Tuning a minibinder against a Tsukamurella S1 peptidase

The target is a peptidase S1 domain-containing protein from the bacterium Tsukamurella. Its binding site combines an exposed β-strand edge, a neighboring hydrophobic patch and several loops.

Target sequence: MAEGTRTSSSLRRWTRCLLATAALGLVAAPNALAAPVAPAPPSPNTSAPAQPAPGAPSTPKPAPGAPAPATPPPPANPAPTSVAPGERIDILQRSLGGGRFESLQCTMGFAVTAPNGERLGVTAGHCGSAEQPVGVKKWIVGEVVQSVAPKVTEDPKRPGHFSPTDPFQPDWATFRLTDPTVKLLASSPQIAPRSTGVARPGDPVCQLGSVNGHRCGTVTKVMNDWVVTDIVTKQGDSGGPLIRTTDNAALGIITDAVTVTDSETGDVQQQLTQYYSINAVLRAAGNARLATR

Starting minibinder, 78 residues long: MEKKRYLIEIEPKGDNRTRVFSFMEVDENNKPIKPVPLEVGEKLLQALPDDAKKFVITDLSDEELKDVDKILDKLKKK

The predicted pose of the binder on its target:
């Protein structure tokens, strides 16, 4: 049995995860479930406008009749050397067969250290399940370790659209890096946690989502292990960090967007963001500690 | 050394956060020959610009597919 001595960088067992993914088929809840009448807690995240496609891809066309050595190659995508709070991650969800794969854009929240010393990233649980590959800048660099996702139900009027069965469910995941050349950073230019904290209504806060970017607002409500702010969030921001600006305390990770609508007119009155507490994540992840370097 | 032609497609599914990647070996008319394993597709994807949605890479041997830099060099010659 001399097969499988290829080696090194490819420990992706995505095909084995396929068996579980193919059996489910409906893992991620799309964000198109805003209830027109009730302020439903399972309101999908504010639907991102069309994901900002970088400008349309264009391959330059060579001039006729001349050698075209100046046809610019596509820009190289540099291999990542790190992933940091607020950075985009892509988590492979399932194989669709025939060389087709489905992935979900999410955001890294914080780096943490497990009791055994292992460095892990945190994101939202609905972003992926254990063993699913994690990608950064088109490289598979890691995998989900633990995941706790909300229980969801499919909207009978909108197949493929899911809402949480109950509001305020745990929604967190950890991932490890499997590529030893990539570092999990504790900070980014816009998110540099010094400690963990407990959110209080009125706290000035900022978040960093991979879609909507750096946004600031105010904590409006705190409920046990959940935080609510008036910050507007877009799909793909899930997992992104929430920081209190007065002391750079890590408070939570983005989990859901809630749209409050007028029951008479259907007009959107307010958009809110829910976060799962970083302290709850740390406890549930076996008493992990926030990384600050 | 056998040279092959690959089609890469990246399309949104429903909302903008979900994407479907397709990696296919194709003939000269871009008709499917066979699916490409994820590990190979990853390397093809790494060579493409961030905004690529559909791209064909030609004249790649199995040896060249092992190294993103060699894929990039092939693309620079075109």
């Amino acid at each position: 049995m001399a097969e499988g001595t290829r080696t090194s960088s490819s420990l992706r067992r995505w095909t084995r995860c396929l068996l579980a993914t193919a059996a489910l088929g409906l893992v991620a809840a799309p964000n198109a479930l805003a209830a027109p009448v009730a302020p439903a807690p399972p309101s999908p995240n504010t639907s991102a406008p069309a994901q900002p496609a970088p400008g349309a891809p264009s391959t330059p066309k060579p001039a006729p009749g001349a050698p075209a050595p100046a046809t610019p190659p596509p820009p190289a995508n540099p291999a990542p050397t790190s992933v940091a709070p607020g950075e985009r991650i892509d988590i492979l969800q399932r194989s669709l067969g025939g060389g087709r794969f489905e992935s979900l854009q999410c955001t890294m929240g914080f780096a943490v250290t497990a009791p055994n010393g292992e460095r892990l990233g945190v994101t939202a649980g609905h972003c992926g399940s254990a063993e699913q590959p994690v990608g950064v800048k088109k490289w598979i660099v890691g995998e989900v370790v633990q995941s706790v996702a909300p229980k969801v139900t499919e909207d009978p009027k909108r197949p493929g659209h899911f809402s949480p069965t109950d509001p305020f469910q745990p929604d967190w995941a950890t991932f490890r890096l499997t590529d030893p050349t990539v570092k999990l950073l504790a900070s980014s230019p816009q998110i540099a946690p010094r400690s963990t904290g407990v959110a209080r209504p009125g706290d000035p806060v900022c978040q960093l989502g991979s879609v909507n970017g750096h946004r600031c607002g105010t904590v409006t409500k705190v409920m046990n292990d959940w935080v609510v702010t008036d910050i507007v969030t877009k799909q793909g921001d899930s997992g992104g960090p929430l920081i209190r600006t007065t002391d750079n305390a890590a408070l939570g990770i983005i989990t859901d967007a809630v749209t409050v609508t007028d029951s008479e007119t259907g007009d959107v009155q307010q958009q809110l963001t829910q976060y799962y507490s970083i302290n709850a994540v740390l406890r549930a992840a076996g008493n992990a500690r926030l990384a600050t370097r | 050394m056998e040279k092959k032609r690959y089609l890469i497609e990246i399309e949104p599914k429903g909302d903008n956060r979900t994407r479907v990647f397709s990696f296919m070996e194709v003939d000269e008319n871009n008709k499917p020959i066979k699916p490409v394993p994820l590990e190979v597709g990853e390397k093809l994807l790494q060579a493409l610009p961030d905004d690529a949605k559909k791209f064909v890479i030609t004249d790649l041997s199995d040896e060249e597919l092992k190294d993103v830099d060699k894929i990039l060099d092939k693309l620079k010659k075109k």

All structures and binding effects described here are computed estimates, and it would take experiments to confirm them.

In the starting model, the binder's second strand pairs with the target's backbone between Gly99 and Gln105. Its first helix and the following loop lie against target Phe101, Lys138, Trp139 and Ile140. Each step makes one or more replacements in the parent sequence, meaning the best design so far, and is compared with it.

1. L48W puts tryptophan in the loop after the binder's first helix, where the backbone of Leu48 hydrogen bonds to target Asn77 and Lys138. Predicted binding is sharply reduced, and the parent sequence stays. The variant cannot be placed reliably on the target. The bulky indole may distort the loop that presents those backbone groups.

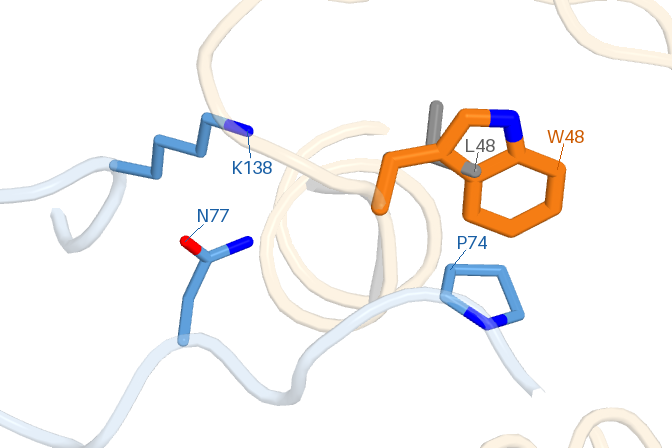
L48W beside target Pro74, Asn77 and Lys138, with the old side chain gray, the new one orange and target residues blue. Each close-up shows one of several predicted models, with close polar atoms joined by dashes; the text goes by what most predictions agree on, which may be fewer bonds.

2. E42D shortens an acidic side chain in the first helix. Binder Glu42 rests against target Ile140 and hydrogen bonds to its backbone. The variant ranks far worse, with no dependable binding geometry. Since the charge is preserved, reach is the likely problem: aspartate is one methylene shorter.

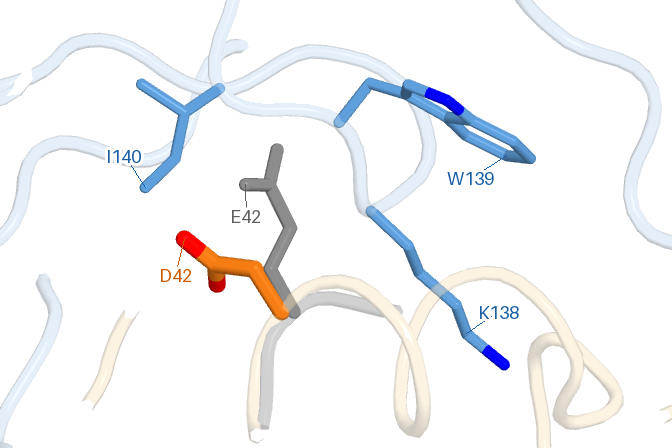
E42D with target Lys138, Trp139 and Ile140.

3. R19D reverses a charge on the pairing strand. Binder Arg19 bonds backbone to backbone with target Ser103 and sits near the similarly charged target Arg88. The predicted effect is negative, and the placement becomes uncertain. The contacts do not explain this, as an acid should suit Arg88, but aspartate's low preference for β-strands may contribute.

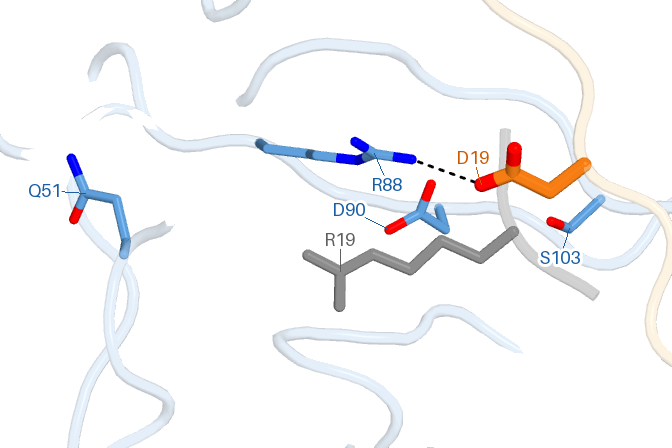
R19D near target Arg88, Asp90 and Ser103.

4. K76E reverses a charge in the third helix, where binder Lys76 only grazes target Pro73. The design ranks worse and has no well-defined fit. So faint a contact offers no clear explanation.

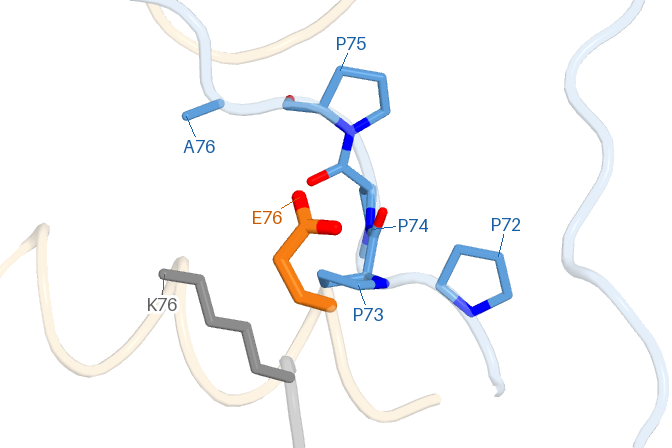
K76E alongside the target stretch from Pro72 to Ala76.

5. L38F, L48F and K78N arrive together. Binder Leu38 leans on target Phe101, Leu48 bonds through its backbone to target Asn77 and Lys138, and the terminal Lys78 brushes target Thr71. Predicted binding is reduced, leaving no trustworthy new contacts. The larger rings could crowd their surroundings, though no single replacement can be blamed.

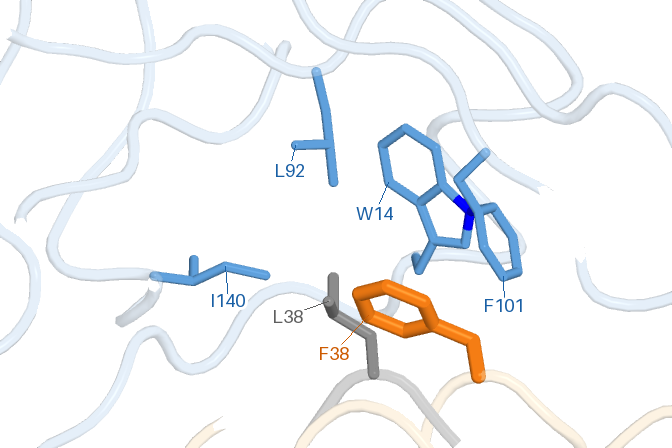
L38F among target Leu92, Phe101 and Ile140.

6. F23I, L38M and L48I reshape three hydrophobic side chains. Binder Phe23 and Leu38 both contact target Phe101, while Leu48 sits in the loop bonded to target Asn77 and Lys138. The combination ranks worse, and its modelled complex is unreliable. Changing both partners of Phe101 may loosen the packing, but this step cannot separate the three effects.

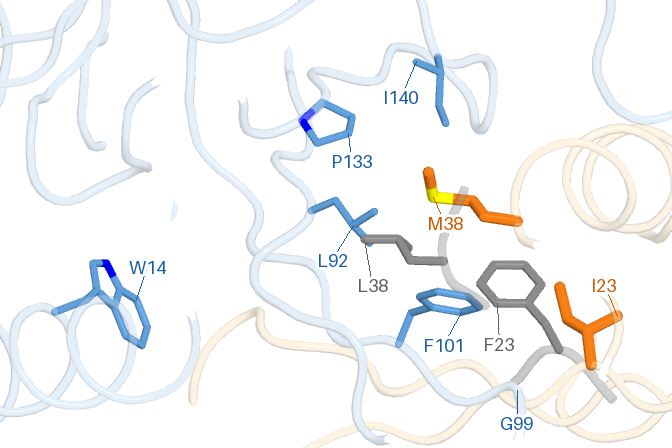
L38M and F23I with target Leu92, Gly99, Phe101 and Ile140.

7. F23L changes one of those positions alone. Binder Phe23 pairs with the backbone of target Gly99 and lays its side chain against target Phe101. The predicted effect is negative, with no convincing docked arrangement. Leucine is also hydrophobic, so the ring's size or flat shape probably matters.

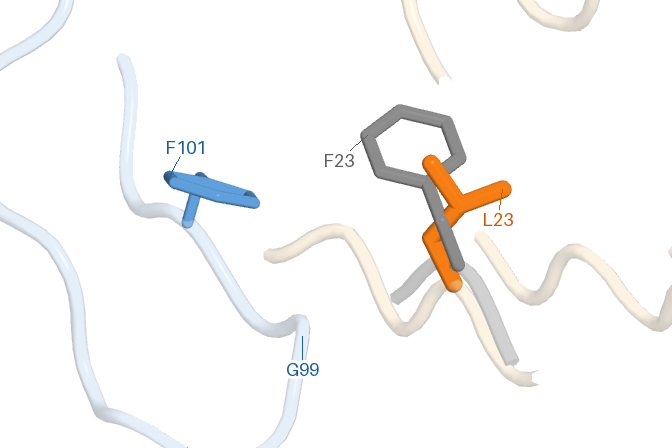
F23L next to target Gly99 and Phe101.

8. V20T, D51M and K78N alter the pairing strand, a loop and the tail. Binder Val20 nestles against target Leu96 and Arg100, Asp51 skims target Pro54, Ala56 and Pro57, and Lys78 lightly meets target Thr71. Predicted binding is reduced, and the binder's position is unclear. Threonine's hydroxyl may be unwelcome beside Leu96, although the other replacements could be responsible.

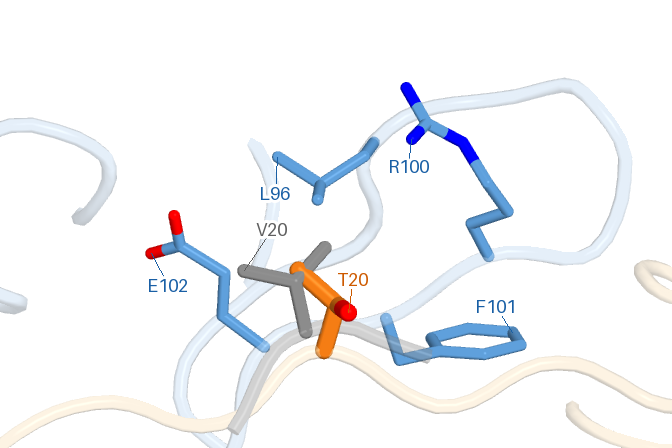
V20T with target Leu96, Arg100, Phe101 and Glu102.

9. S22P places proline in the pairing strand, where binder Ser22 has only marginal contact with target Gly99 and Arg100. The variant ranks far worse and yields no reliable complex. Proline lacks an amide hydrogen and restricts the backbone, so it probably disturbs the pairing made by its binder neighbors, Phe21 and Phe23.

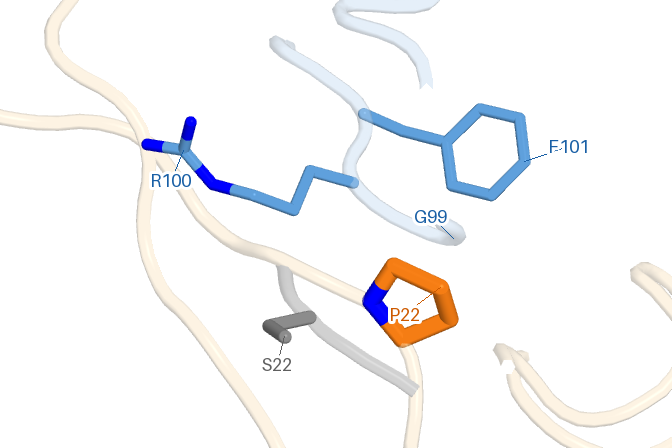
S22P near target Gly99, Arg100 and Phe101.

10. Q46Y brings an aromatic ring to the first helix. Binder Gln46 lies against target Lys138 and Trp139, and its backbone hydrogen bonds to target Asn77. The predicted effect is strongly negative, and new contacts cannot be assigned. Tyrosine may be too broad and rigid for the space glutamine fills.

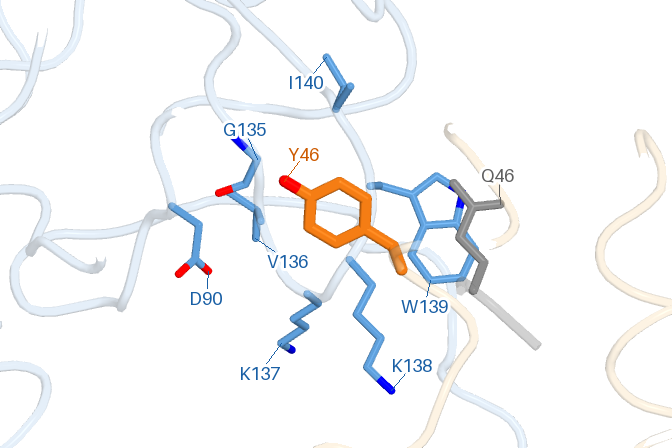
Q46Y with target Lys137, Lys138, Trp139 and Ile140.

11. Q46E keeps the shape of that glutamine beside target Lys138 and Trp139, but turns its amide into a carboxylate. Predicted binding is greatly reduced, with no settled placement. Size cannot account for this. Losing a hydrogen-bond donor or partly burying a charge is more plausible.

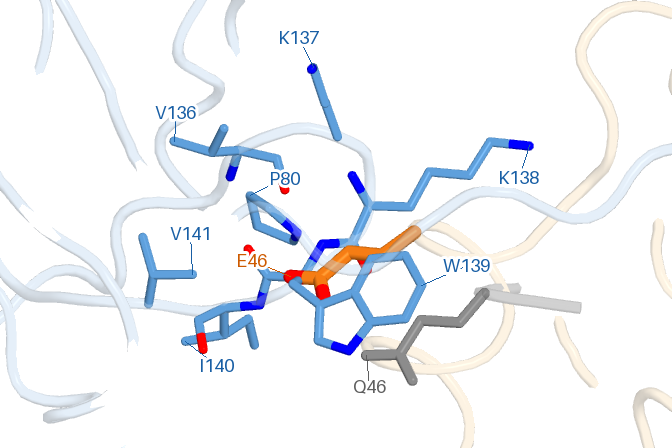
Q46E beside the target segment from Val136 to Val141.

12. Q46K puts a positive charge at the same contact with target Lys138 and Trp139. This also ranks far worse and lacks a credible fit, so the parent sequence is still the starting design. Repulsion from Lys138 is possible, but together the three replacements suggest a need for a neutral amide of modest size.

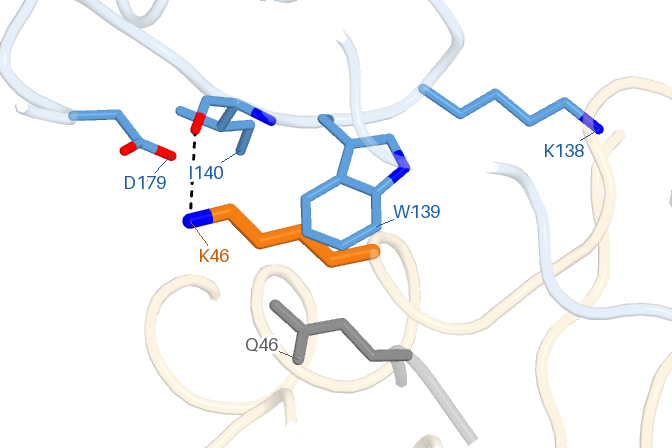
Q46K near target Lys138, Trp139, Ile140 and Asp179.

13. N16D adds a negative charge to the loop before the pairing strand, where binder Asn16 has no consistent target contact. Predicted binding is improved, and N16D joins the parent sequence. The binder shifts, with Asp16 just reaching target Ala32, Leu104 and Gln235. These light contacts do not explain the gain, which might come from a change in the loop's preferred shape.

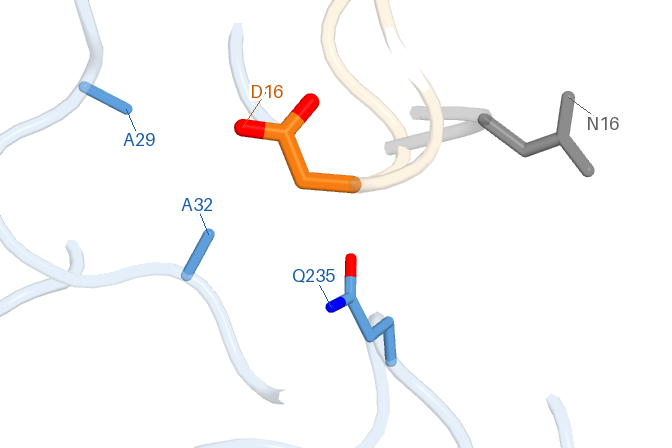
N16D with target Ala29, Ala32 and Gln235.

14. R17K, F21M and L72R are made together. Binder Arg17 pairs with the backbone of target Gln105 and contacts Val211 and Gln235. Binder Phe21 pairs with target Phe101 and touches Ser103, while binder Leu72 rests on target Pro75 and Ala76. The design ranks better, and all three are carried forward. In the repositioned complex, Lys17 keeps arginine's contacts and adds packing against target Gln105 and Gly236. Met21 retains the backbone pairing but loses the Ser103 contact. Arg72 leaves Pro75, stays on Ala76 and hydrogen bonds to the backbone of target Asn77. A closer fit for the slimmer lysine or the new hydrogen bond could help, but the credit belongs to the set.

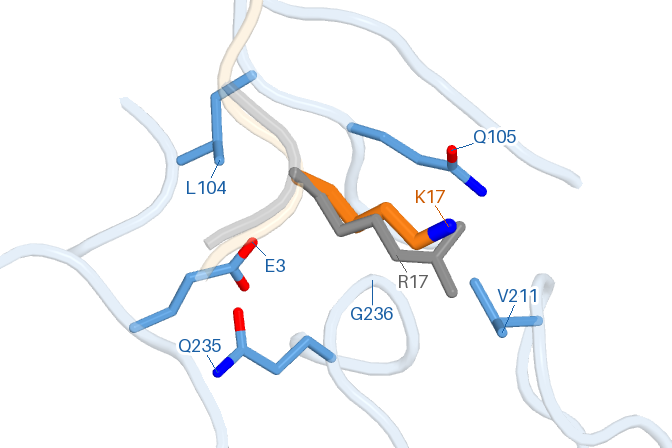
R17K among target Leu104, Gln105, Val211, Gln235 and Gly236.

15. L48I, now on its own, moves the side-chain branch of binder Leu48, whose backbone bonds to target Asn77 and Lys138. The predicted effect is positive, and the replacement is kept. The binder shifts again, and Ile48 retains only the Lys138 bond, so the contacts give no obvious reason. Isoleucine may steady the loop without the bulk of tryptophan or phenylalanine. The loss in step 6 may therefore reflect the accompanying replacements, though the parent sequence has changed since then.

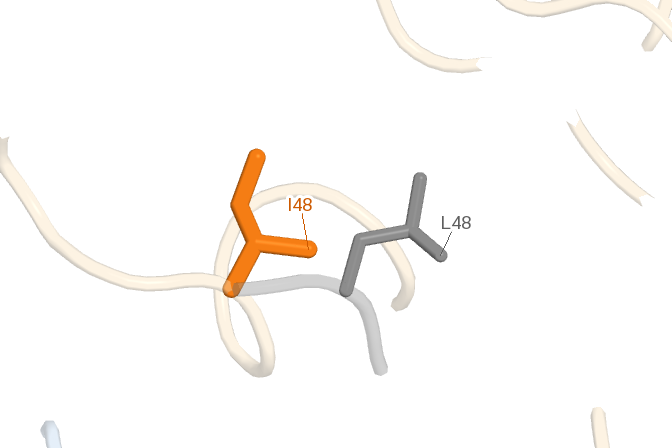
L48I, with no target residue close enough to be drawn.

The best design carries N16D, R17K, F21M, L48I and L72R. It ranks far better than the start, and its interface is predicted with confidence.

Final sequence: MEKKRYLIEIEPKGDDKTRVMSFMEVDENNKPIKPVPLEVGEKLLQAIPDDAKKFVITDLSDEELKDVDKIRDKLKKK

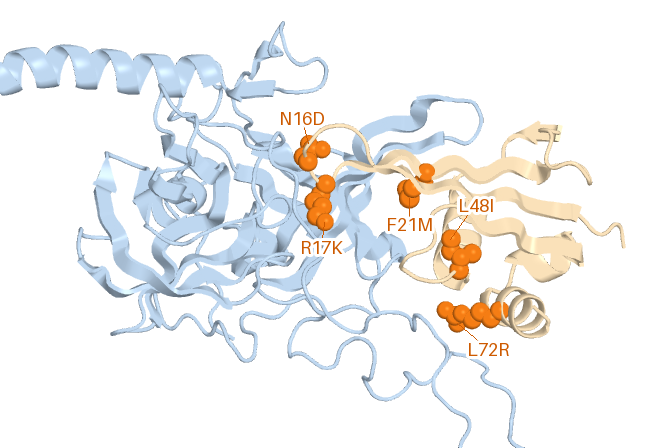
The final complex, with the target pale blue, the binder pale orange and side chains that differ from the start as orange spheres.

The predictions favor a binder whose residues 17, 19, 21 and 23 pair, backbone to backbone, with target Gln105, Ser103, Phe101 and Gly99. Along that stretch, they prefer an aromatic Phe23 against target Phe101 and arginine over aspartate at 19, and they are consistent with a nonpolar Val20 against target Leu96.

In the first helix, the favored design keeps hydrophobic Leu38 against target Phe101 and Ile140, the long Glu42 reaching the backbone of Ile140, and the neutral amide of Gln46 beside Lys138 and Trp139. A compact aliphatic residue suits position 48, with isoleucine the best of those tried. Salt bridges link binder Lys13 to target Glu102 and binder Asp50 to target Lys138, though neither position is varied. Asp16 is favored, as are Lys17, Met21 and Arg72 as a group.

The predictions argue against proline in the pairing strand, loss of the ring at 23, a shorter acid at 42, a charged or aromatic residue at 46, and a bulky ring at 48.